A binder for this helix-turn-helix type 11 domain-containing protein faces a chemically mixed site. Aliphatic and aromatic side chains, which favor burial, lie among an aspartate, side-chain amides and backbone groups, which need polar partners once water is displaced. The binder here is a nanobody. Every structure and binding outcome below is predicted by computation, and none is measured.

Target sequence: MNIVDYIPVGYQNAVTRKQLCILTGLSDRKVRDLIADARRETPIINQQDSKGYYIPDTGSIIDMCALRRYVKQEEHRLKSIGWSLKAARRAAGDE

Starting nanobody: QVQLQESGGGLVQPGGSLRLSCAASGTDISENVMGWYRQAPGKERELVASISKSGSTQYAESVEGRFTISRDNVKNTLYLQMNSLKPEDTAMYYCRDIKSGSWGQGTQVTVSS

Here is the predicted structure of the unmutated complex.
Amino acid sequence: MNIVDYIPVGYQNAVTRKQLCILTGLSDRKVRDLIADARRETPIINQQDSKGYYIPDTGSIIDMCALRRYVKQEEHRLKSIGWSLKAARRAAGDE
Amino acid sequence: QVQLQESGGGLVQPGGSLRLSCAASGTDISENVMGWYRQAPGKERELVASISKSGSTQYAESVEGRFTISRDNVKNTLYLQMNSLKPEDTAMYYCRDIKSGSWGQGTQVTVSS
Repeated sequence: MNIVDYIPVGYQNAVTRKQLCILTGLSDRKVRDLIADARRETPIINQQDSKGYYIPDTGSIIDMCALRRYVKQEEHRLKSIGWSLKAARRAAGDE
Repeated sequence: QVQLQESGGGLVQPGGSLRLSCAASGTDISENVMGWYRQAPGKERELVASISKSGSTQYAESVEGRFTISRDNVKNTLYLQMNSLKPEDTAMYYCRDIKSGSWGQGTQVTVSS
């Protein structure tokens, strides 16, 4: 099972998690886990507007803007995690 | 460009059977997840059946045991065999290539006595 095969290209084609559960026959939790794993190799965007998941179309200006926003958001989260980790590592004596 | 053309719809009595076809071009259906959807008047389009690249199938609860999705990879054609048809199966039926998001034009199925 490769969840990427069920995720369309292009924002206009987005599929909801409910639709993915029906298409795959998998539970909601399993679909979420598979998407999280697939995101290690493939950009999968959900704009949180009830339209669901899609892979950005590289020929679409709108999709590429959404991809750039997604990257910036994830970079911010990574920096935030790094801050907390630095303090924890210092307390643990990892230098 | 992906093009999908449905056919095989019609008027049928309750308990009857129909076989829908979806001829595809611009895509290899053996390499994609394909689906059949339907839309009754005043209702949202709903998934009826899907077939994965490996041939694994899923069905909506309302049609399970009565409908069978299949494909012919040589003819690049998707099928929906509909048996034991009921008036509530009346709808416009569409095939979809999930990856591209492309839809066919639809074929009407009407189940009426």

Numbering is sequential along each chain and follows no antibody scheme. At the start, binder Val33 (CDR1) rests on target Asp5 and Tyr6, and framework Leu47 on target Ile22 and Leu23. CDR2 reaches target Asp5 and Leu23 to Gly25, while CDR3 meets target Val4 to Val9, Asn13 and Leu23. Each trial mutates the best nanobody so far, called the template, and is compared with it.

## Trial 1: positions 50 and 99

With p.Ser50Ala and p.Lys99Glu applied, binding is presumably much reduced, and no reliable pose emerges. In the template, binder Ser50 hydrogen-bonds to the backbone of target Leu23. Binder Lys99 lies against target Asp5 and bonds to the backbone of Val4, Ile7 and Val9. Alanine lacks the hydroxyl and glutamate brings negative charge near Asp5, so either could be responsible.

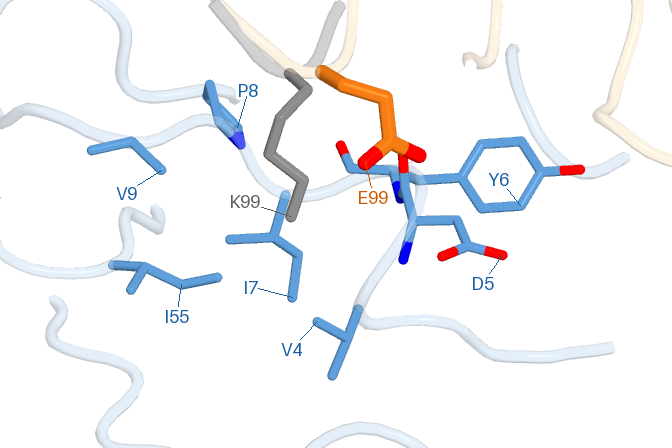
p.Lys99Glu laid onto the earlier pose near target Val4 to Val9, with the old side chain gray, the new one orange and target residues blue. These views use one predicted model apiece and draw its polar contacts as dashes; the discussion ignores those that don't recur across predictions.

## Trial 2: positions 33, 58 and 99

Together, p.Val33Trp, p.Gln58Trp and p.Lys99Asn are expected to weaken binding severely, leaving no dependable pose. Tryptophan may crowd target Asp5 and Tyr6 at binder position 33, or target Leu23 to Gly25 at position 58. Asparagine also lacks lysine's reach and charge.

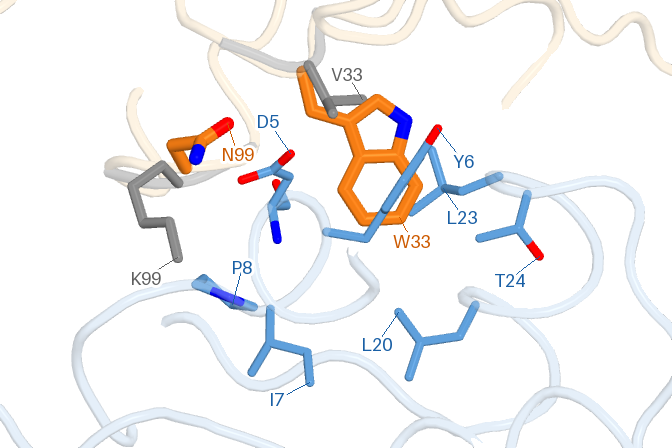
p.Lys99Asn and p.Val33Trp laid onto the earlier pose near target Asp5, Tyr6 and Leu23.

## Trial 3: positions 33, 99 and 100

The combination of p.Val33Tyr, p.Lys99Asn and p.Ser100Thr likely disfavors complex formation strongly. The complex is again too uncertain to interpret. This variant shares with the last an aromatic ring at binder position 33 and the loss of Lys99, so their effects remain entangled.

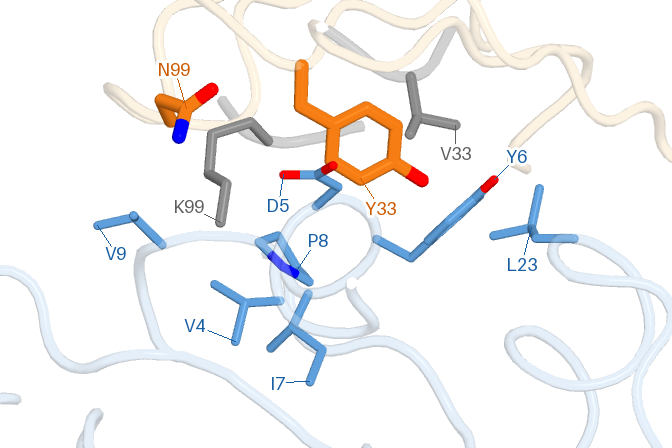
p.Lys99Asn and p.Val33Tyr near target Val4 to Val9 and Leu23.

## Trial 4: positions 50 and 100

The variant carrying p.Ser50Asp and p.Ser100Leu is predicted to bind about as strongly as the template. Binder Asp50 touches target Leu23 without serine's hydrogen bond, and binder Gln58 leaves target Gly25. Binder Leu100 still bonds to target Asn13 through its own backbone, which may explain the tolerance. The starting design remains the template.

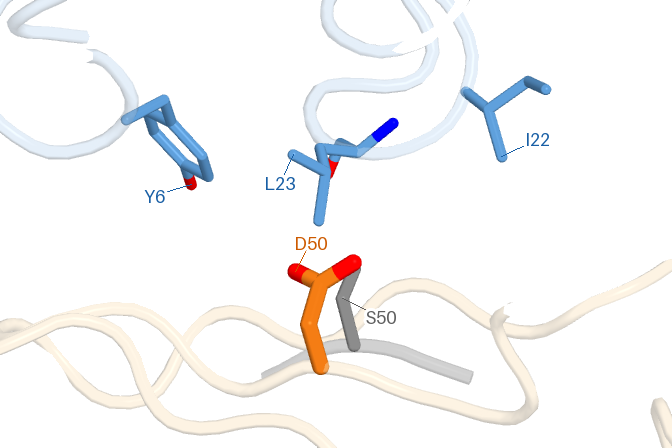
p.Ser50Asp beside target Tyr6, Ile22 and Leu23.

## Trial 5: positions 52 and 58

The paired changes p.Ser52Asn and p.Gln58Ser help predicted binding. Both lie in CDR2. Binder Ser52 only grazes target Tyr6, whereas the longer Asn52 hydrogen-bonds to it. Binder Ser58 trades glutamine's packing for hydrogen bonds to the backbone of target Ile22 and Gly25. Either gain may outweigh the lost packing of binder Lys53 on target Asp5. This variant becomes the template.

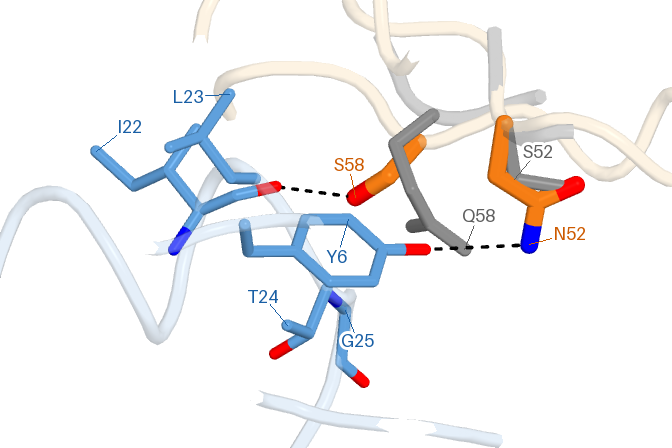
p.Gln58Ser and p.Ser52Asn with target Tyr6 and Ile22 to Gly25.

## Trial 6: positions 29, 58 and 100

For p.Ile29Val, p.Ser58Asn and p.Ser100Thr, modelled binding improves over the template. Binder Asn58 bonds to the backbone of target Leu23 and rests on Gly25, replacing serine's bonds. Binder Thr100 keeps the backbone bond to target Asn13, and position 29 makes no lasting contact before or after.

Elsewhere, binder Lys99 stops packing on target Asp5, but the framework engages target Gln19, with Tyr37 hydrogen-bonding and Leu47 packing. This broader interface may explain the gain, although no single mutation can be credited. All three are carried forward.

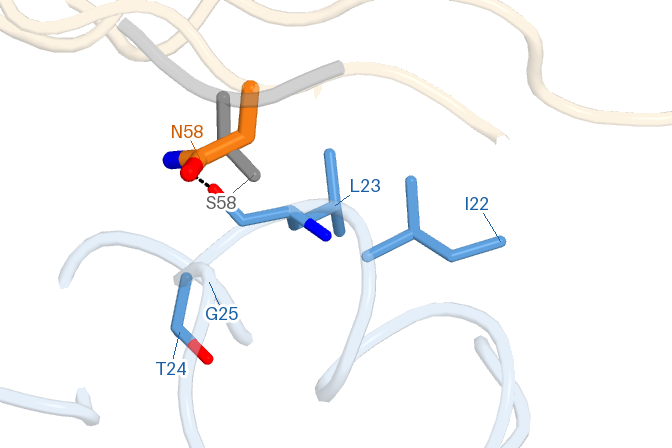
p.Ser58Asn beside target Ile22 to Gly25.

## Trial 7: position 28

With p.Asp28Pro applied, binding is presumably maintained. Neither side chain at this CDR1 position touches the target consistently, and the loop appears to accept proline's rigidity. The template keeps Asp28.

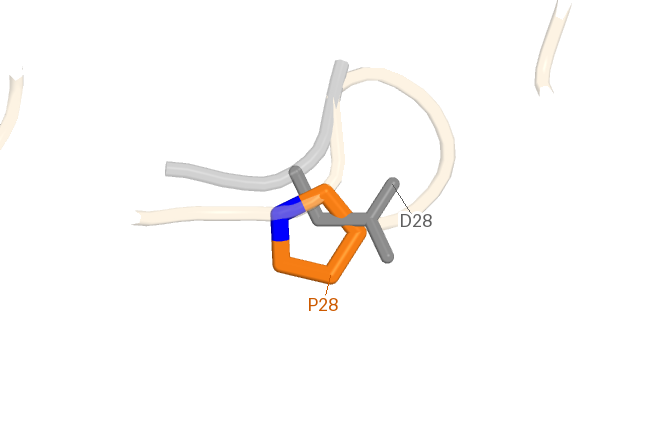
p.Asp28Pro, with no target residue close enough to draw.

## Trial 8: positions 59 and 98

Introducing p.Tyr59Lys and p.Ile98Val is expected to weaken binding greatly. Binder position 59 skims target Ile22 either way, and Val98 still meets target Tyr6 and Leu23. Binder Asn58 gains a bond to the backbone of target Thr24, but the framework loses target Gln19. The smaller valine may seat the nanobody differently, though Lys59 could also contribute.

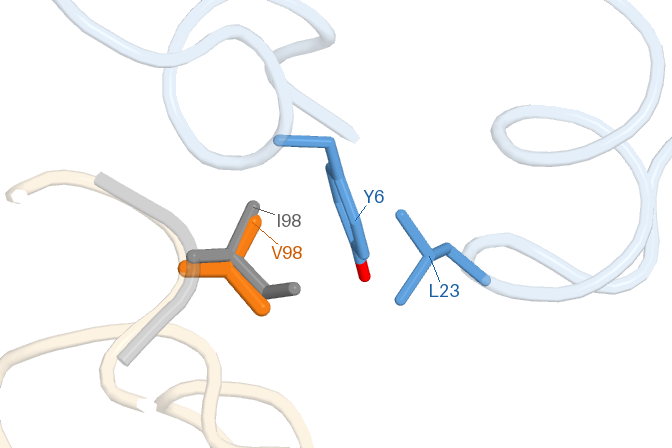
p.Ile98Val beside target Tyr6 and Leu23.

## Trial 9: positions 33 and 58

Pairing p.Val33Met with p.Asn58Ile likely disfavors complex formation heavily, and no credible pose is found. Methionine may be too long for the space by target Asp5 and Tyr6. Isoleucine's side chain cannot replace the hydrogen bond from binder Asn58 to the backbone of target Leu23.

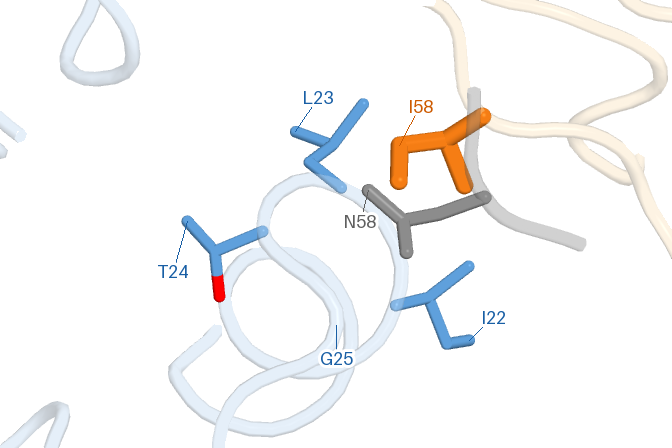
p.Asn58Ile beside target Ile22 to Gly25.

## Trial 10: positions 53, 100 and 101

The variant with p.Lys53Gly, p.Thr100Val and p.Gly101Asn is predicted to bind far less strongly than the template. Glycine removes the salt bridge from binder Lys53 to target Asp5. Binder Asn101 now bonds to target Gln12 and Asn13, and binder Trp103 to Asn13. However, binder residues 96 and 100 lose their bonds to Asn13, and the framework releases target Gln19. The new bonds apparently cannot repay these losses.

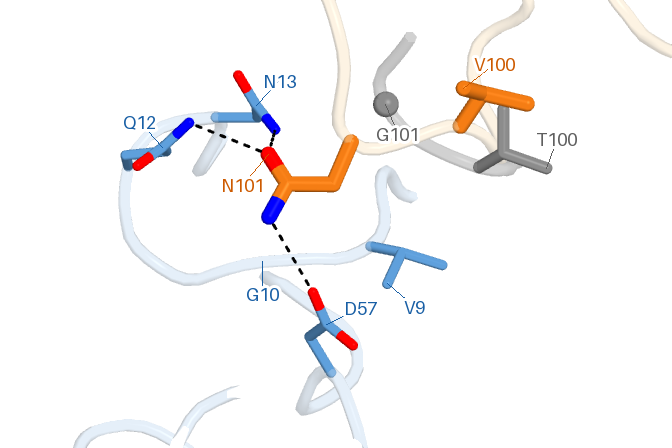
p.Gly101Asn and p.Thr100Val near target Gln12 and Asn13, with the old binder laid onto the new pose.

## Trial 11: positions 98 and 101

The changes p.Ile98Ala and p.Gly101Asn hurt predicted binding badly and give no trustworthy pose. Alanine removes most of the hydrocarbon that binder Ile98 sets against target Tyr6 and Leu23. Replacing binder Gly101, which only brushes target Asn13, may also strain CDR3.

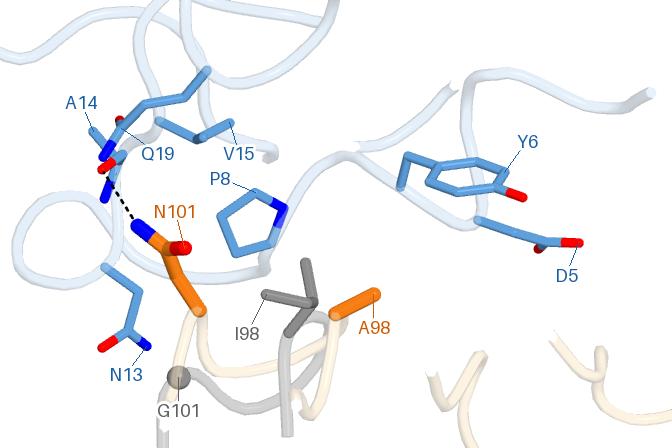
p.Ile98Ala and p.Gly101Asn near target Tyr6, Asn13 and Val15.

## Trial 12: position 56

For p.Ser56Thr, modelled binding holds steady. This CDR2 position has no persistent target contact with either residue, so the added methyl group seems inconsequential. The template is unchanged.

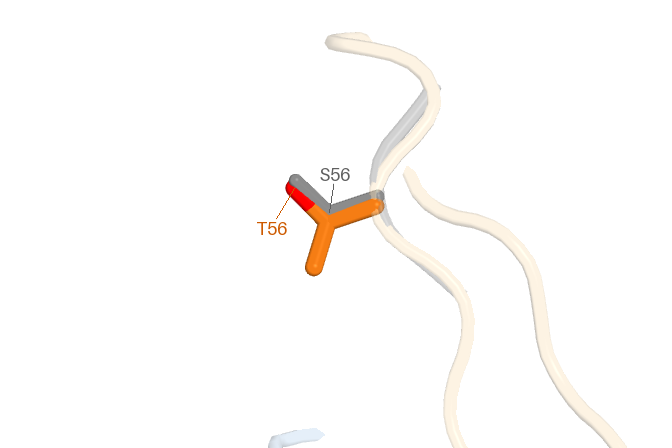
p.Ser56Thr, with no target residue close enough to draw.

## Trial 13: position 98

With p.Ile98Leu applied, binding is presumably much reduced. Leucine still contacts target Tyr6 and Leu23, but binder Asn58 shifts from target Gly25 to Thr24, and the framework loses target Gln19. Because this lone mutation swaps isomers, shape is the likely cause. Isoleucine's branching and length may together set how the nanobody sits, consistent with the valine and alanine variants.

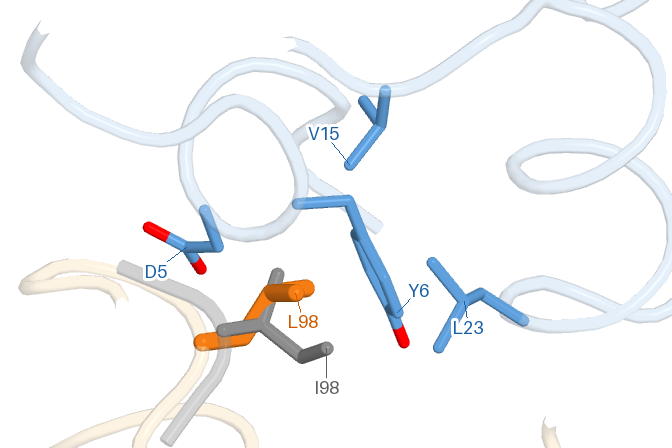
p.Ile98Leu among target Asp5, Tyr6, Val15 and Leu23.

## Trial 14: positions 33, 52 and 96

Combining p.Val33Thr, p.Asn52Ser and p.Arg96Tyr is expected to weaken binding sharply, with no convincing pose. Threonine puts a hydroxyl where binder Val33 packs on target Asp5 and Tyr6. The other mutations remove side chains that hydrogen-bond to target Tyr6 and the Asn13 backbone, respectively. The individual costs cannot be separated here.

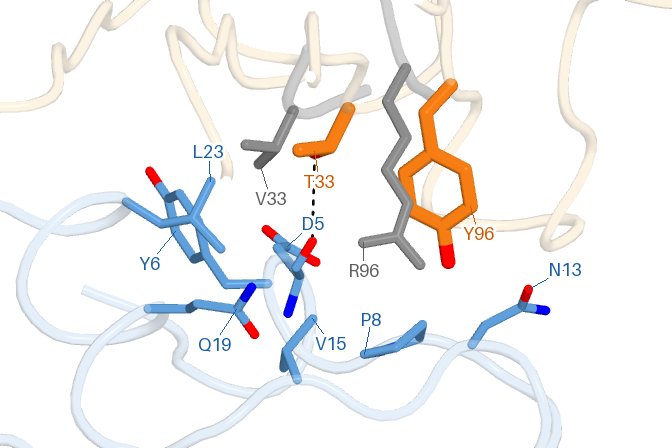
p.Val33Thr and p.Arg96Tyr near target Asp5, Tyr6, Asn13 and Gln19.

## Trial 15: positions 58, 100 and 101

The set p.Asn58Gln, p.Thr100Ser and p.Gly101Tyr likely disfavors complex formation strongly. Binder Gln58 lies along target Leu23 to Gly25 without asparagine's hydrogen bond. Binder Tyr101 packs on target Gln12 and Asn13, while Ser100 loses the bond to Asn13. Binder Ser50 stops packing on target Leu23, and the framework leaves target Gln19. Serine at 100 makes its bond in the starting design, so the bulky neighbor may be displacing it.

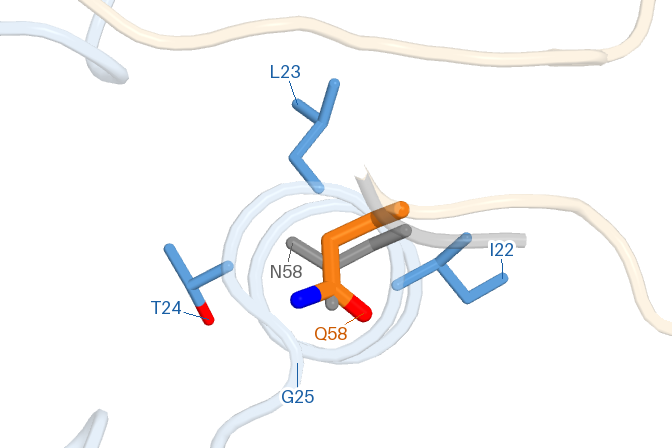
p.Asn58Gln beside target Ile22 to Gly25.

## Trial 16: position 32

The p.Asn32His variant is predicted to bind more strongly than the template. Neither residue at this CDR1 position holds a steady target contact, yet binder Asn58 adds a bond to the backbone of target Thr24, and binder Lys99 again packs on target Asp5. The effect is presumably indirect, and the contacts do not reveal its route. His32 joins the template.

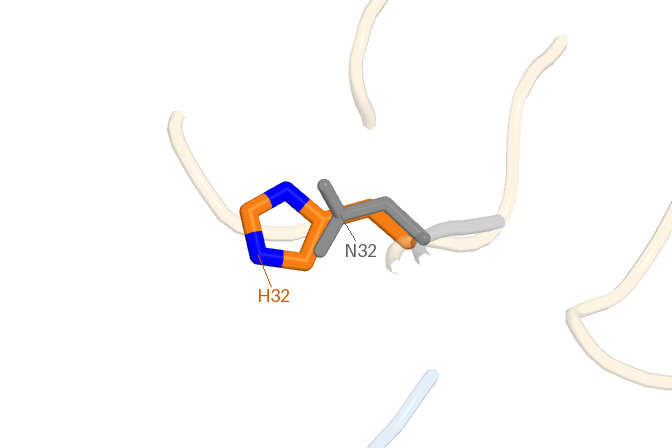
p.Asn32His, with no target residue close enough to draw.

## Trial 17: position 56

On the new template, p.Ser56Thr is neutral for predicted binding. As before, neither side chain engages the target consistently, and serine is retained.

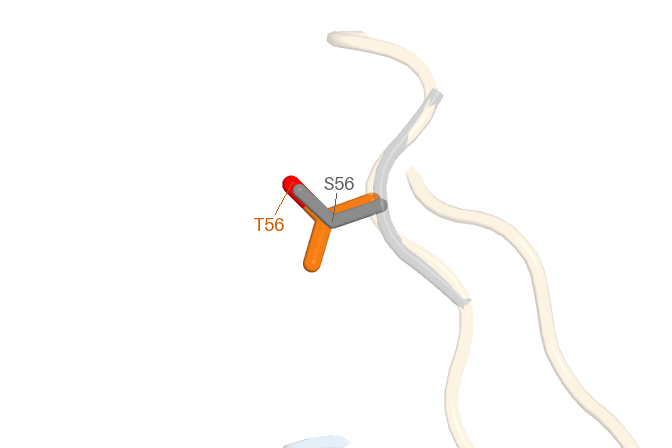
p.Ser56Thr, with no target residue near enough to appear.

## Trial 18: positions 58 and 98

For p.Asn58Asp with p.Ile98Leu, modelled binding deteriorates greatly. Aspartate lacks the amide donor, which probably explains why binder position 58 loses its bonds to the backbone of target Leu23 and Thr24 and scarcely touches that segment. Binder Leu98 stays on target Tyr6 and Leu23, and the framework loses target Gln19. Leucine alone is already costly in trial 13, so aspartate's share is uncertain.

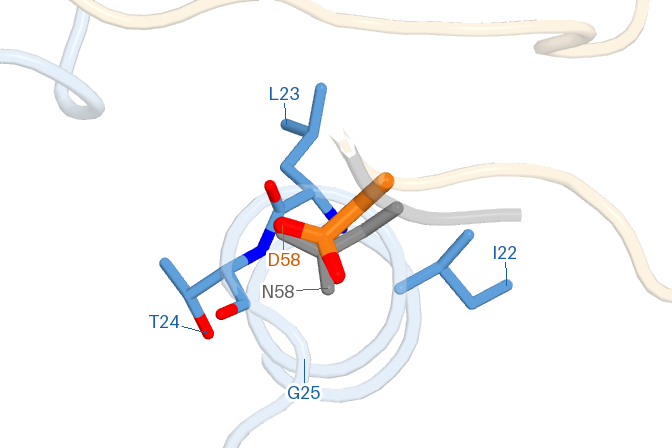
p.Asn58Asp beside target Ile22 to Gly25.

## Trial 19: position 96

With p.Arg96Tyr applied, binding is presumably much reduced. Binder Arg96, in CDR3, hydrogen-bonds to the backbone of target Asn13, which tyrosine hardly reaches. Binder Tyr37 and Leu47 also lose target Gln19. A rigid ring apparently cannot replace arginine's long, flexible hydrogen-bond donor.

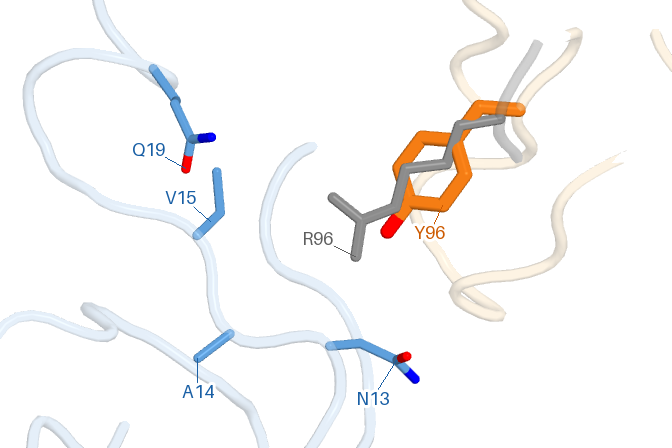
p.Arg96Tyr near target Asn13 to Val15 and Gln19.

## What the target wants

The best design is the template from trial 16, carrying p.Ile29Val, p.Asn32His, p.Ser52Asn, p.Gln58Asn and p.Ser100Thr. Its interface is confidently modelled, and its predicted binding is far better than that of the start.

Final nanobody: QVQLQESGGGLVQPGGSLRLSCAASGTDVSEHVMGWYRQAPGKERELVASINKSGSTNYAESVEGRFTISRDNVKNTLYLQMNSLKPEDTAMYYCRDIKTGSWGQGTQVTVSS

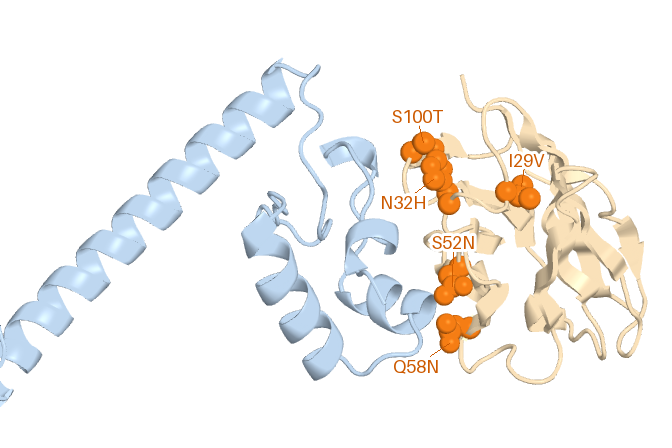
The final complex, with the target pale blue, the binder pale orange and side chains that differ from the start as orange spheres.

The predictions favor a closely fitted hydrophobic center ringed by polar contacts. Single mutations give the clearest evidence: binder Ile98 against target Tyr6 and Leu23, Arg96 bonding to the target Asn13 backbone, and His32 acting indirectly.

Combined mutations suggest keeping compact, nonpolar Val33 on target Asp5 and Tyr6, Lys53 paired with target Asp5, and Lys99 along the target backbone from Val4 to Val9. They also favor Asn52 at target Tyr6 and a short, neutral hydrogen-bond donor at binder position 58. Binder Tyr37 and Leu47 should stay on target Gln19, since every variant seen to lose that contact fares much worse, whether the loss is cause or symptom.

Binder positions 28 and 56 tolerate the substitutions tried, and positions 50 and 100 allow some latitude. The predictions argue against reshaping Ile98 or putting tyrosine at 96 and, less directly, against bulk at 33 or 101 and the removal of either interface lysine.